# Edits to a minibinder for the active-site face of a thioredoxin

What does this patch of thioredoxin ask of a binder? The target is thioredoxin from the nematode *Ditylenchus dipsaci*, a small redox protein whose active site carries the motif WCGPC. Greasy and charged features lie side by side here. The target's W34, P37, V62, V69, V76 and M77 offer hydrophobic surface, while its E63, E66, D73 and E93 bring negative charge and its K75 a lone positive one. A binder has to cover the first group without leaving the second unanswered.

The target reads: MVVLEPKDTDEFEKILKNASKSKQMVVVDFFATWCGPCRMMGPKFHKMAEQYAEMIFVKLDVEEHEELVGEYDVKVMPTFVFIKNNDQVEMIEGNNEADLRAALEKHHK

How does the starting binder, a 71-residue minibinder, approach this? Its first strand runs alongside the target, with backbone hydrogen bonds from V7 to M77 and from K9 to K75. Its second and third strands face W34 and the acidic helix, and its arginine-rich last helix reaches D73 and E93.

The starting binder reads: DEADEEVFKLSREDYDVVEAFAKKNGLKFVVERVSKLGNIFVTVRSRKLRRFTRRHLRLMRRLRRLLRRRR

Everything here, structures and outcomes alike, is computed by a model and not measured, so whether any of these designs really binds is unknown. Each design is compared with the best one so far, called the reference.

## K9Y, first strand

Is binding gained or reduced when K9, in the middle of the binder's first strand, becomes tyrosine? Gained, and by a large margin, in the prediction. The old lysine lies against the target's V69 and K75 and hydrogen-bonds to the backbone of V74. The tyrosine keeps the backbone pairing with K75, gives up the V74 bond, hydrogen-bonds to E66 and spreads over E66, V69, K75 and M77. A likely reason is that an aromatic ring with a hydroxyl suits a spot that is part greasy and part polar, and it no longer sets a positive charge beside K75. K9Y becomes the reference.

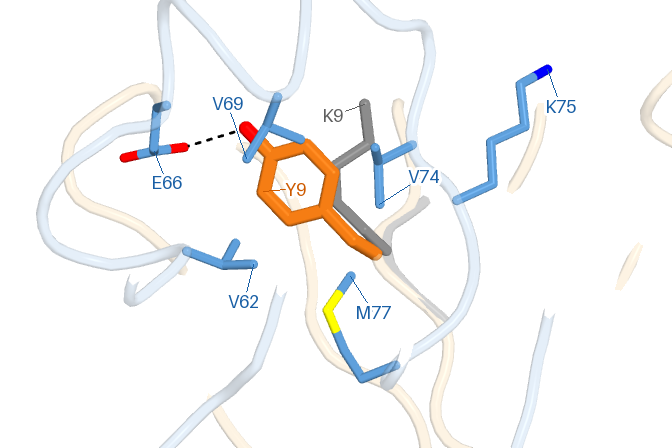
K9Y, with the old lysine in gray, the new tyrosine in orange and the target's V62, E66, V69, V74, K75 and M77 in blue. The close-ups each come from a single predicted structure, whose polar contacts are dashed; the text goes by what most predictions agree on, which may be fewer bonds.

## F41W, third strand

What is the verdict on F41W, which puts a larger aromatic on the binder's third strand? Detrimental, the model predicts, by a plain margin. In the reference, F41 sits against the target's W34, V62 and E63. The tryptophan still covers W34 and V62 and trades E63 for M77, but the binder's Y9 lets go of M77 and its D14 loses a salt bridge with K75. Perhaps the bulkier ring crowds its neighbors. The reference keeps F41.

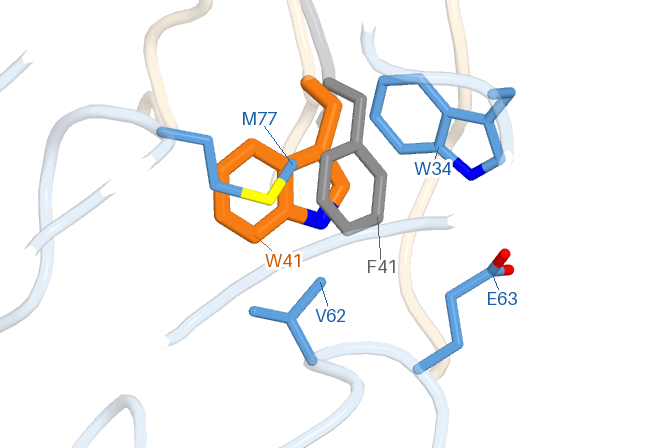
F41W, shown with the target's W34, V62, E63 and M77.

## Y9S, first strand

How does Y9S, a small polar residue in place of the tyrosine, compare with the reference? It probably underperforms it by a wide margin. The backbone hydrogen bond to the target's K75 survives, but the bond to E66 goes, as does the packing on E66, V69, K75 and M77. Serine is probably too small to cover this surface, which suggests that strand pairing alone is not enough here. Y9 stays.

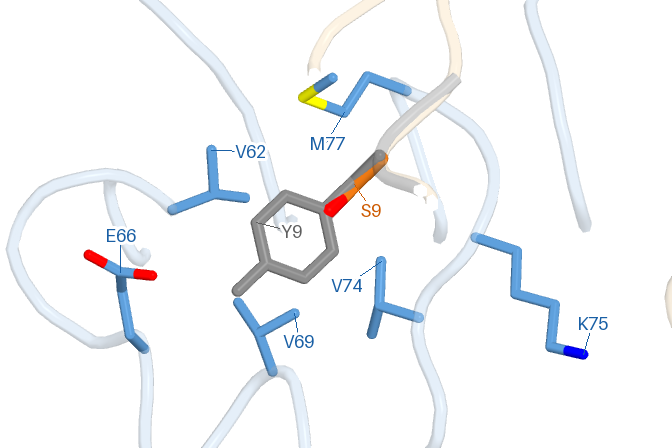
Y9S, shown with the target's V62, E66, V69, V74, K75 and M77.

## H56F, second helix

Will H56F, a change on the binder's second helix, let the binder engage the target more strongly? Yes, more strongly, the model expects, and by a plain margin. Yet neither the histidine nor the phenylalanine has a steady contact with the target, so the interface does not explain the gain. A greasier side chain may help the binder hold its own shape, though that is only a guess. H56F joins K9Y in the reference.

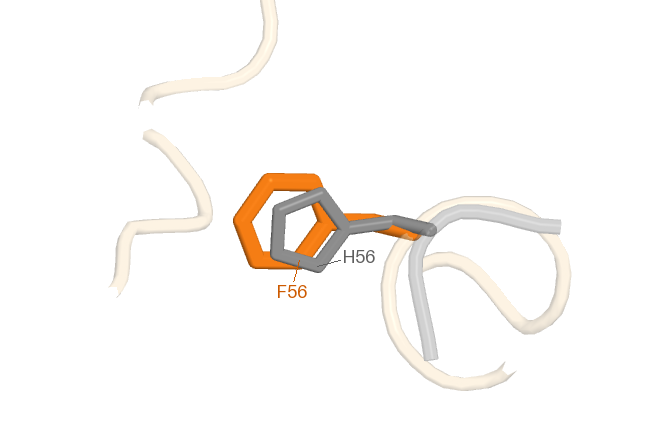
H56F, with no target residue close enough to be drawn.

## R64G, second helix

A basic question: what does R64G, which strips the side chain from a helix position, do to affinity for the target? It reduces it greatly, by prediction. R64 lies against the target's V76 and E93, and glycine has nothing to put there. The damage spreads to the binder's R68, which loses its hydrogen bond to the backbone of D73, its packing on K75 and its salt bridge with E93. Glycine also tends to loosen helices, which may be why the neighbor suffers too. R64 stays.

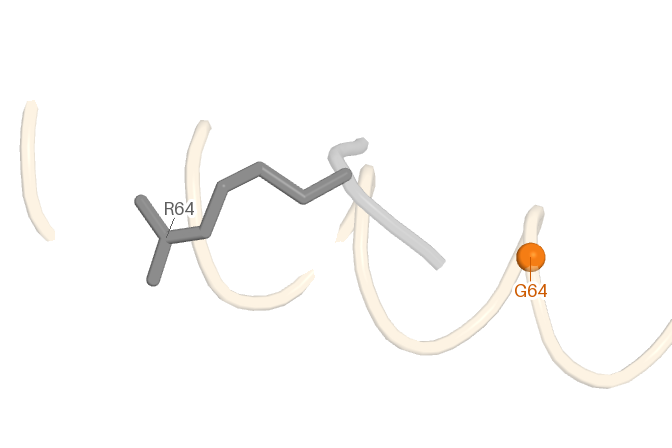
R64G, with the old binder laid onto the new pose and no target residue close enough to be drawn.

## S35A, second strand

Is binding gained or reduced with S35A, which removes a hydroxyl from the second strand? Neither; it is predicted to be about unchanged. S35 hydrogen-bonds to the target's E66, while the alanine only grazes that residue. Since E66 has other partners in the binder, Y9 among them, this bond may be partly redundant. The reference keeps its serine.

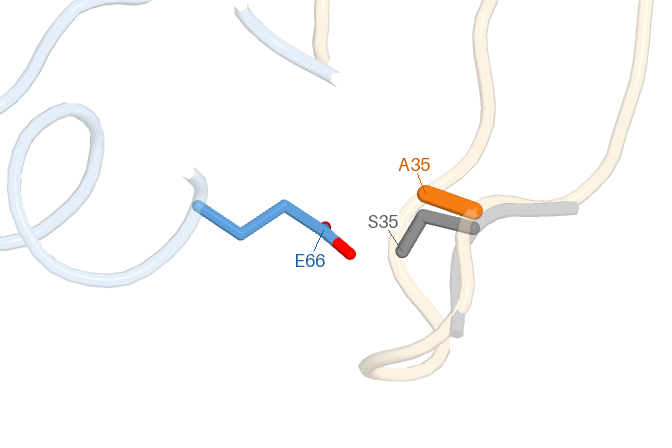
S35A, shown with the target's E66.

## A3S, N-terminal loop

What is the verdict on A3S, a small change in the loop at the binder's start? Detrimental, and heavily so, in the model's estimate. Neither alanine nor serine has a steady contact with the target, and no other contact is seen to change. The interface gives no explanation, so the result is best treated with caution. A3 stays.

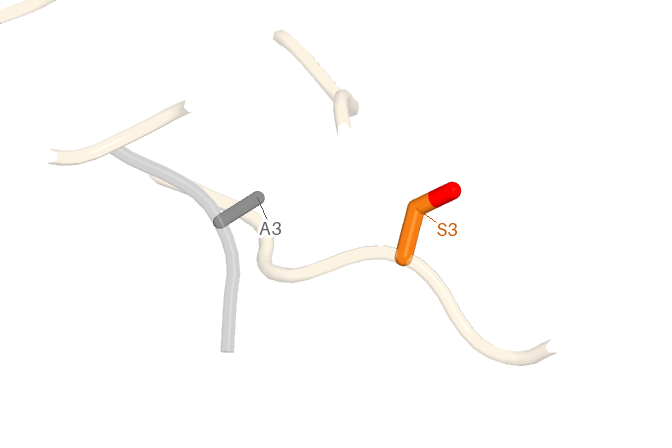
A3S, with the old binder laid onto the new pose and no target residue close enough to be drawn.

## E2Y, N-terminal loop

How does E2Y, which swaps an acid for a large aromatic next door in the same loop, compare with the reference? It probably matches it. Neither side chain holds a steady contact with the target in these models. An aromatic ring probably adds little when it has no surface to lie against. E2 is retained.

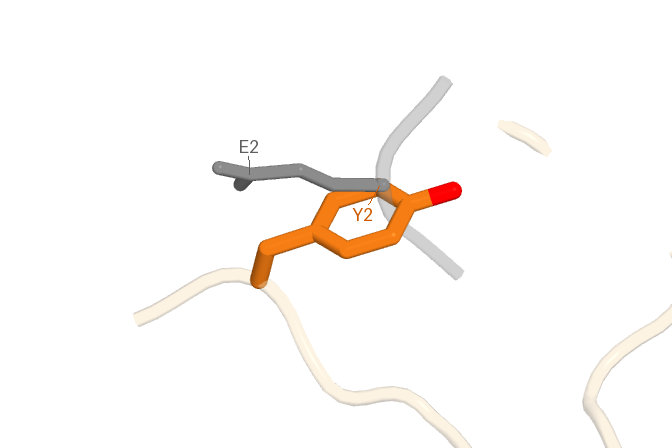
E2Y, with the old binder laid onto the new pose and no target residue close enough to be drawn.

## L10E, first strand

Will L10E, a charged residue in place of a greasy one, let the binder engage the target more strongly? No, far less strongly, according to the prediction. L10 only brushes the target's K75, so little direct contact is at stake. With glutamate, the model cannot settle on a trustworthy placement of the binder, and the new contacts cannot be read. Leucine may matter more to the binder's own packing than to the target, which a charge would disturb. L10 stays.

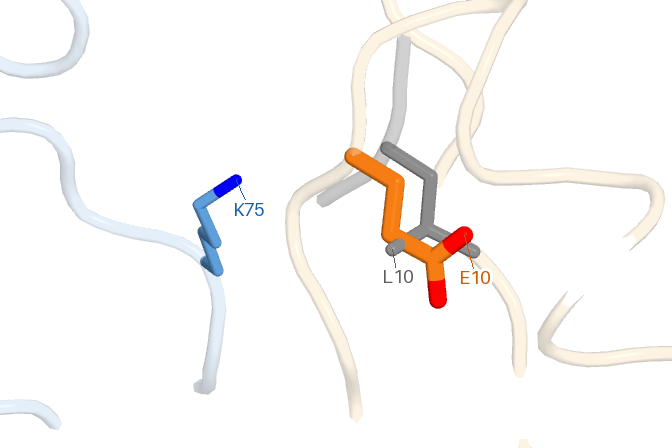
L10E, laid onto the earlier design's pose and shown with the target's K75.

## F8M, first strand

Simply put, what does F8M, one greasy side chain for another, do to affinity for the target? It leaves it about where it was, by prediction. F8 rests on the target's V76. The methionine makes only light contact with K75, V76 and M77, while the binder's L67 moves onto K75. Both residues are hydrophobic, which may be why the exchange costs so little. The reference keeps F8.

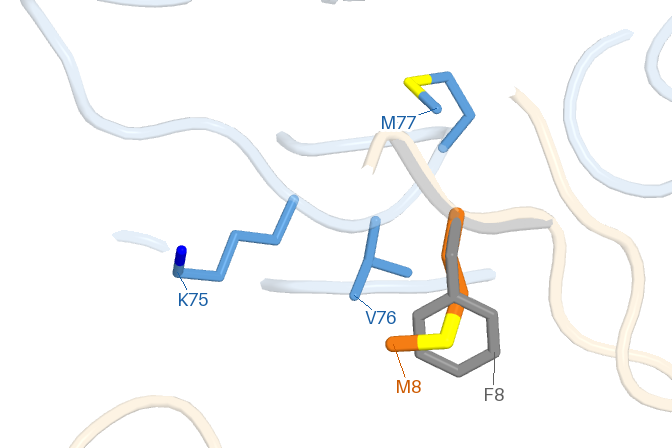
F8M, shown with the target's K75, V76 and M77.

## R68Y, second helix

Is binding gained or reduced with R68Y, which replaces a positive charge on the last helix by an aromatic? Reduced, and severely, in the prediction. R68 forms salt bridges with the target's D73 and E93, hydrogen-bonds to the backbone of D73 and packs on K75. The tyrosine has no steady contact at all. The binder's R61 picks up a salt bridge with E93 and its L57 reaches V76 and E93, but R64 loses both of those residues and F41 loses M77. Tyrosine carries no positive charge to answer the two acids, which probably accounts for much of the loss. R68 stays.

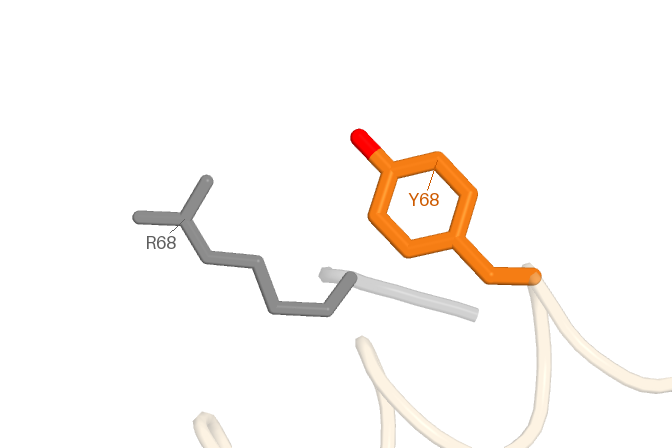
R68Y, with the old binder laid onto the new pose and no target residue close enough to be drawn.

## E5T, first strand

What is the verdict on E5T, a shorter, uncharged residue near the start of the first strand? Detrimental by a large margin, the model predicts. Threonine still packs on the target's P37, just as E5 does, so the direct contact does not explain the drop. Changes appear elsewhere: the binder's E6 leaves V76, and R64 leaves V76 and E93, while E2 gains M40, L57 gains V76 and R61 gains a salt bridge with E93. The new contacts apparently do not make up for the old ones. E5 stays.

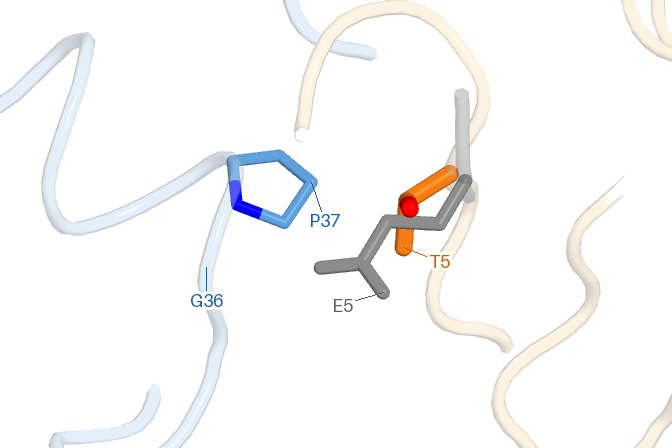
E5T, shown with the target's G36 and P37.

## E6L, first strand

How does E6L, a greasy residue in place of an acid, compare with the reference? It probably underperforms it by a wide margin. E6 packs on the target's V76, and leucine might seem a natural match for a valine, yet it scarcely meets it. The binder's R64 shifts from V76 and E93 to K75, and R68 loses its hydrogen bond to the backbone of D73. Setting an arginine against a lysine is poor charge matching, which may be part of the cost. E6 stays.

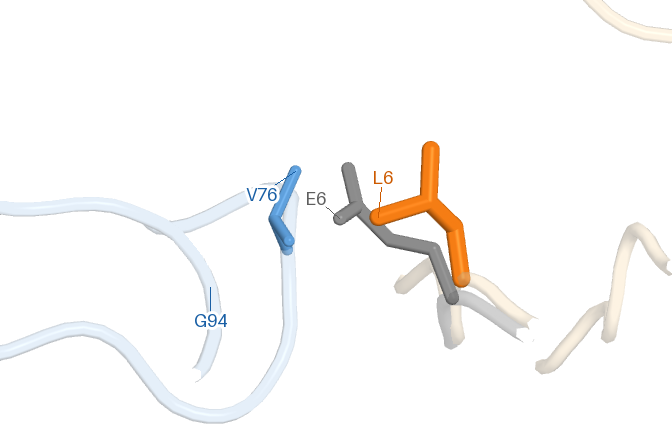
E6L, shown with the target's V76 and G94.

## L37K, loop before the third strand

Will L37K, which offers a positive charge to an acidic helix, let the binder engage the target more strongly? No, much less strongly, the model expects. The lysine keeps the backbone hydrogen bond to the target's E66 and the packing on it, and even adds a salt bridge with E67. On contacts alone it looks like an improvement, so they do not explain the loss. A visible salt bridge is no guarantee of a better prediction. L37 stays.

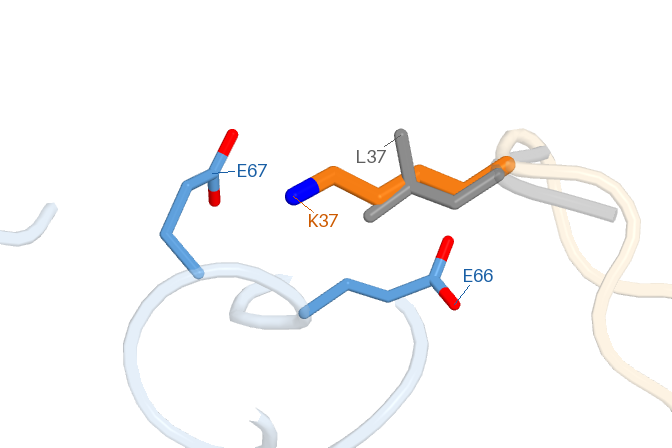
L37K, shown with the target's E66 and E67.

## K36S, loop before the third strand

And what does K36S, a short polar residue for a long charged one, do to affinity for the target? It lowers it sharply, by prediction. The backbone of K36 hydrogen-bonds to the target's E66; serine merely skims that residue. The backbone bond from the binder's L37 to E66 also disappears, Y9 no longer packs on E66, and R64 comes off V76. Losing the lysine's positive charge near an acidic helix may weaken the hold of this whole loop. K36 stays.

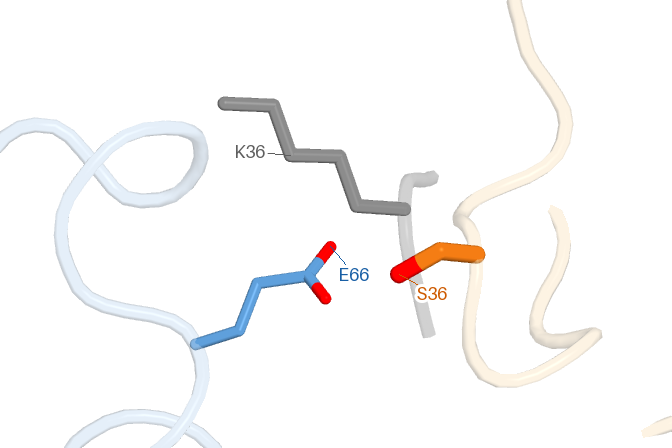
K36S, shown with the target's E66.

## E5V, first strand

Is binding gained or reduced with E5V, a greasy residue at the position where threonine was tried? Reduced, again by a large margin, in the prediction. Valine still packs on the target's P37, but the whole pose shifts. The binder's E6 and R64 leave V76, F41 leaves M77, and R64 ends up near K75, where like charges repel. L57 gains V76 and R61 gains a salt bridge with E93, as with threonine. Both replacements keep P37 and disturb the neighbors, so the glutamate's value probably lies beyond that one contact. E5 stays.

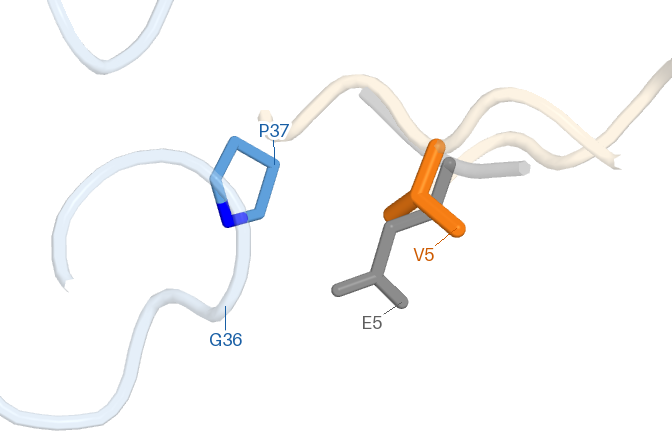
E5V, shown with the target's G36 and P37.

## The design that comes out best

Which design leads overall? It is the starting binder with K9Y and H56F together, predicted to bind far better than the start, and the model is confident of its interface.

The best design reads: DEADEEVFYLSREDYDVVEAFAKKNGLKFVVERVSKLGNIFVTVRSRKLRRFTRRFLRLMRRLRRLLRRRR

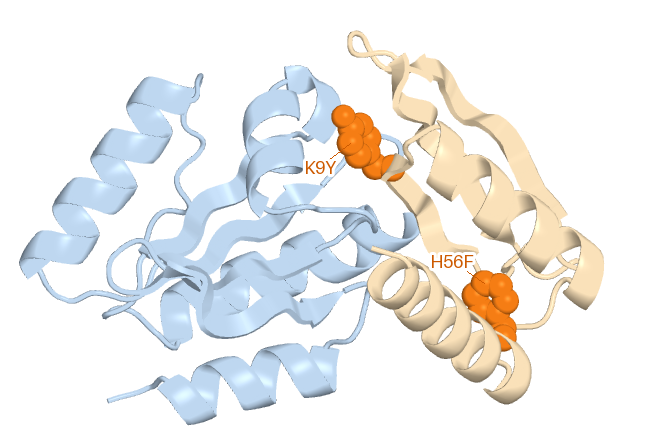
The whole final complex, with the target in pale blue, the binder in pale orange and the side chains that differ from the start as orange spheres.

## What does this target want from a binder?

The predictions favor a first strand that pairs with the target's K75 and M77 and carries a tyrosine at position 9, where both lysine and serine do worse. They favor glutamate at positions 5 and 6, though the contacts only partly show why. Position 8 seems content with either phenylalanine or methionine.

On the third strand, phenylalanine at 41 is preferred to tryptophan against W34 and V62. In the loop before it, K36 and L37 hold E66 through their backbones, and the substitutes tried there, serine and lysine respectively, fare badly. S35 appears dispensable, at least as alanine.

On the last helix, arginine at 68 answers D73 and E93, and arginine at 64 covers V76 and E93. What should a designer avoid? Mostly, removing those arginines, shrinking the side chain at position 9, or trusting a new contact by itself, as L37K cautions. Some effects, such as the gain from H56F and the loss from A3S, come from positions that do not touch the target, and their causes remain open.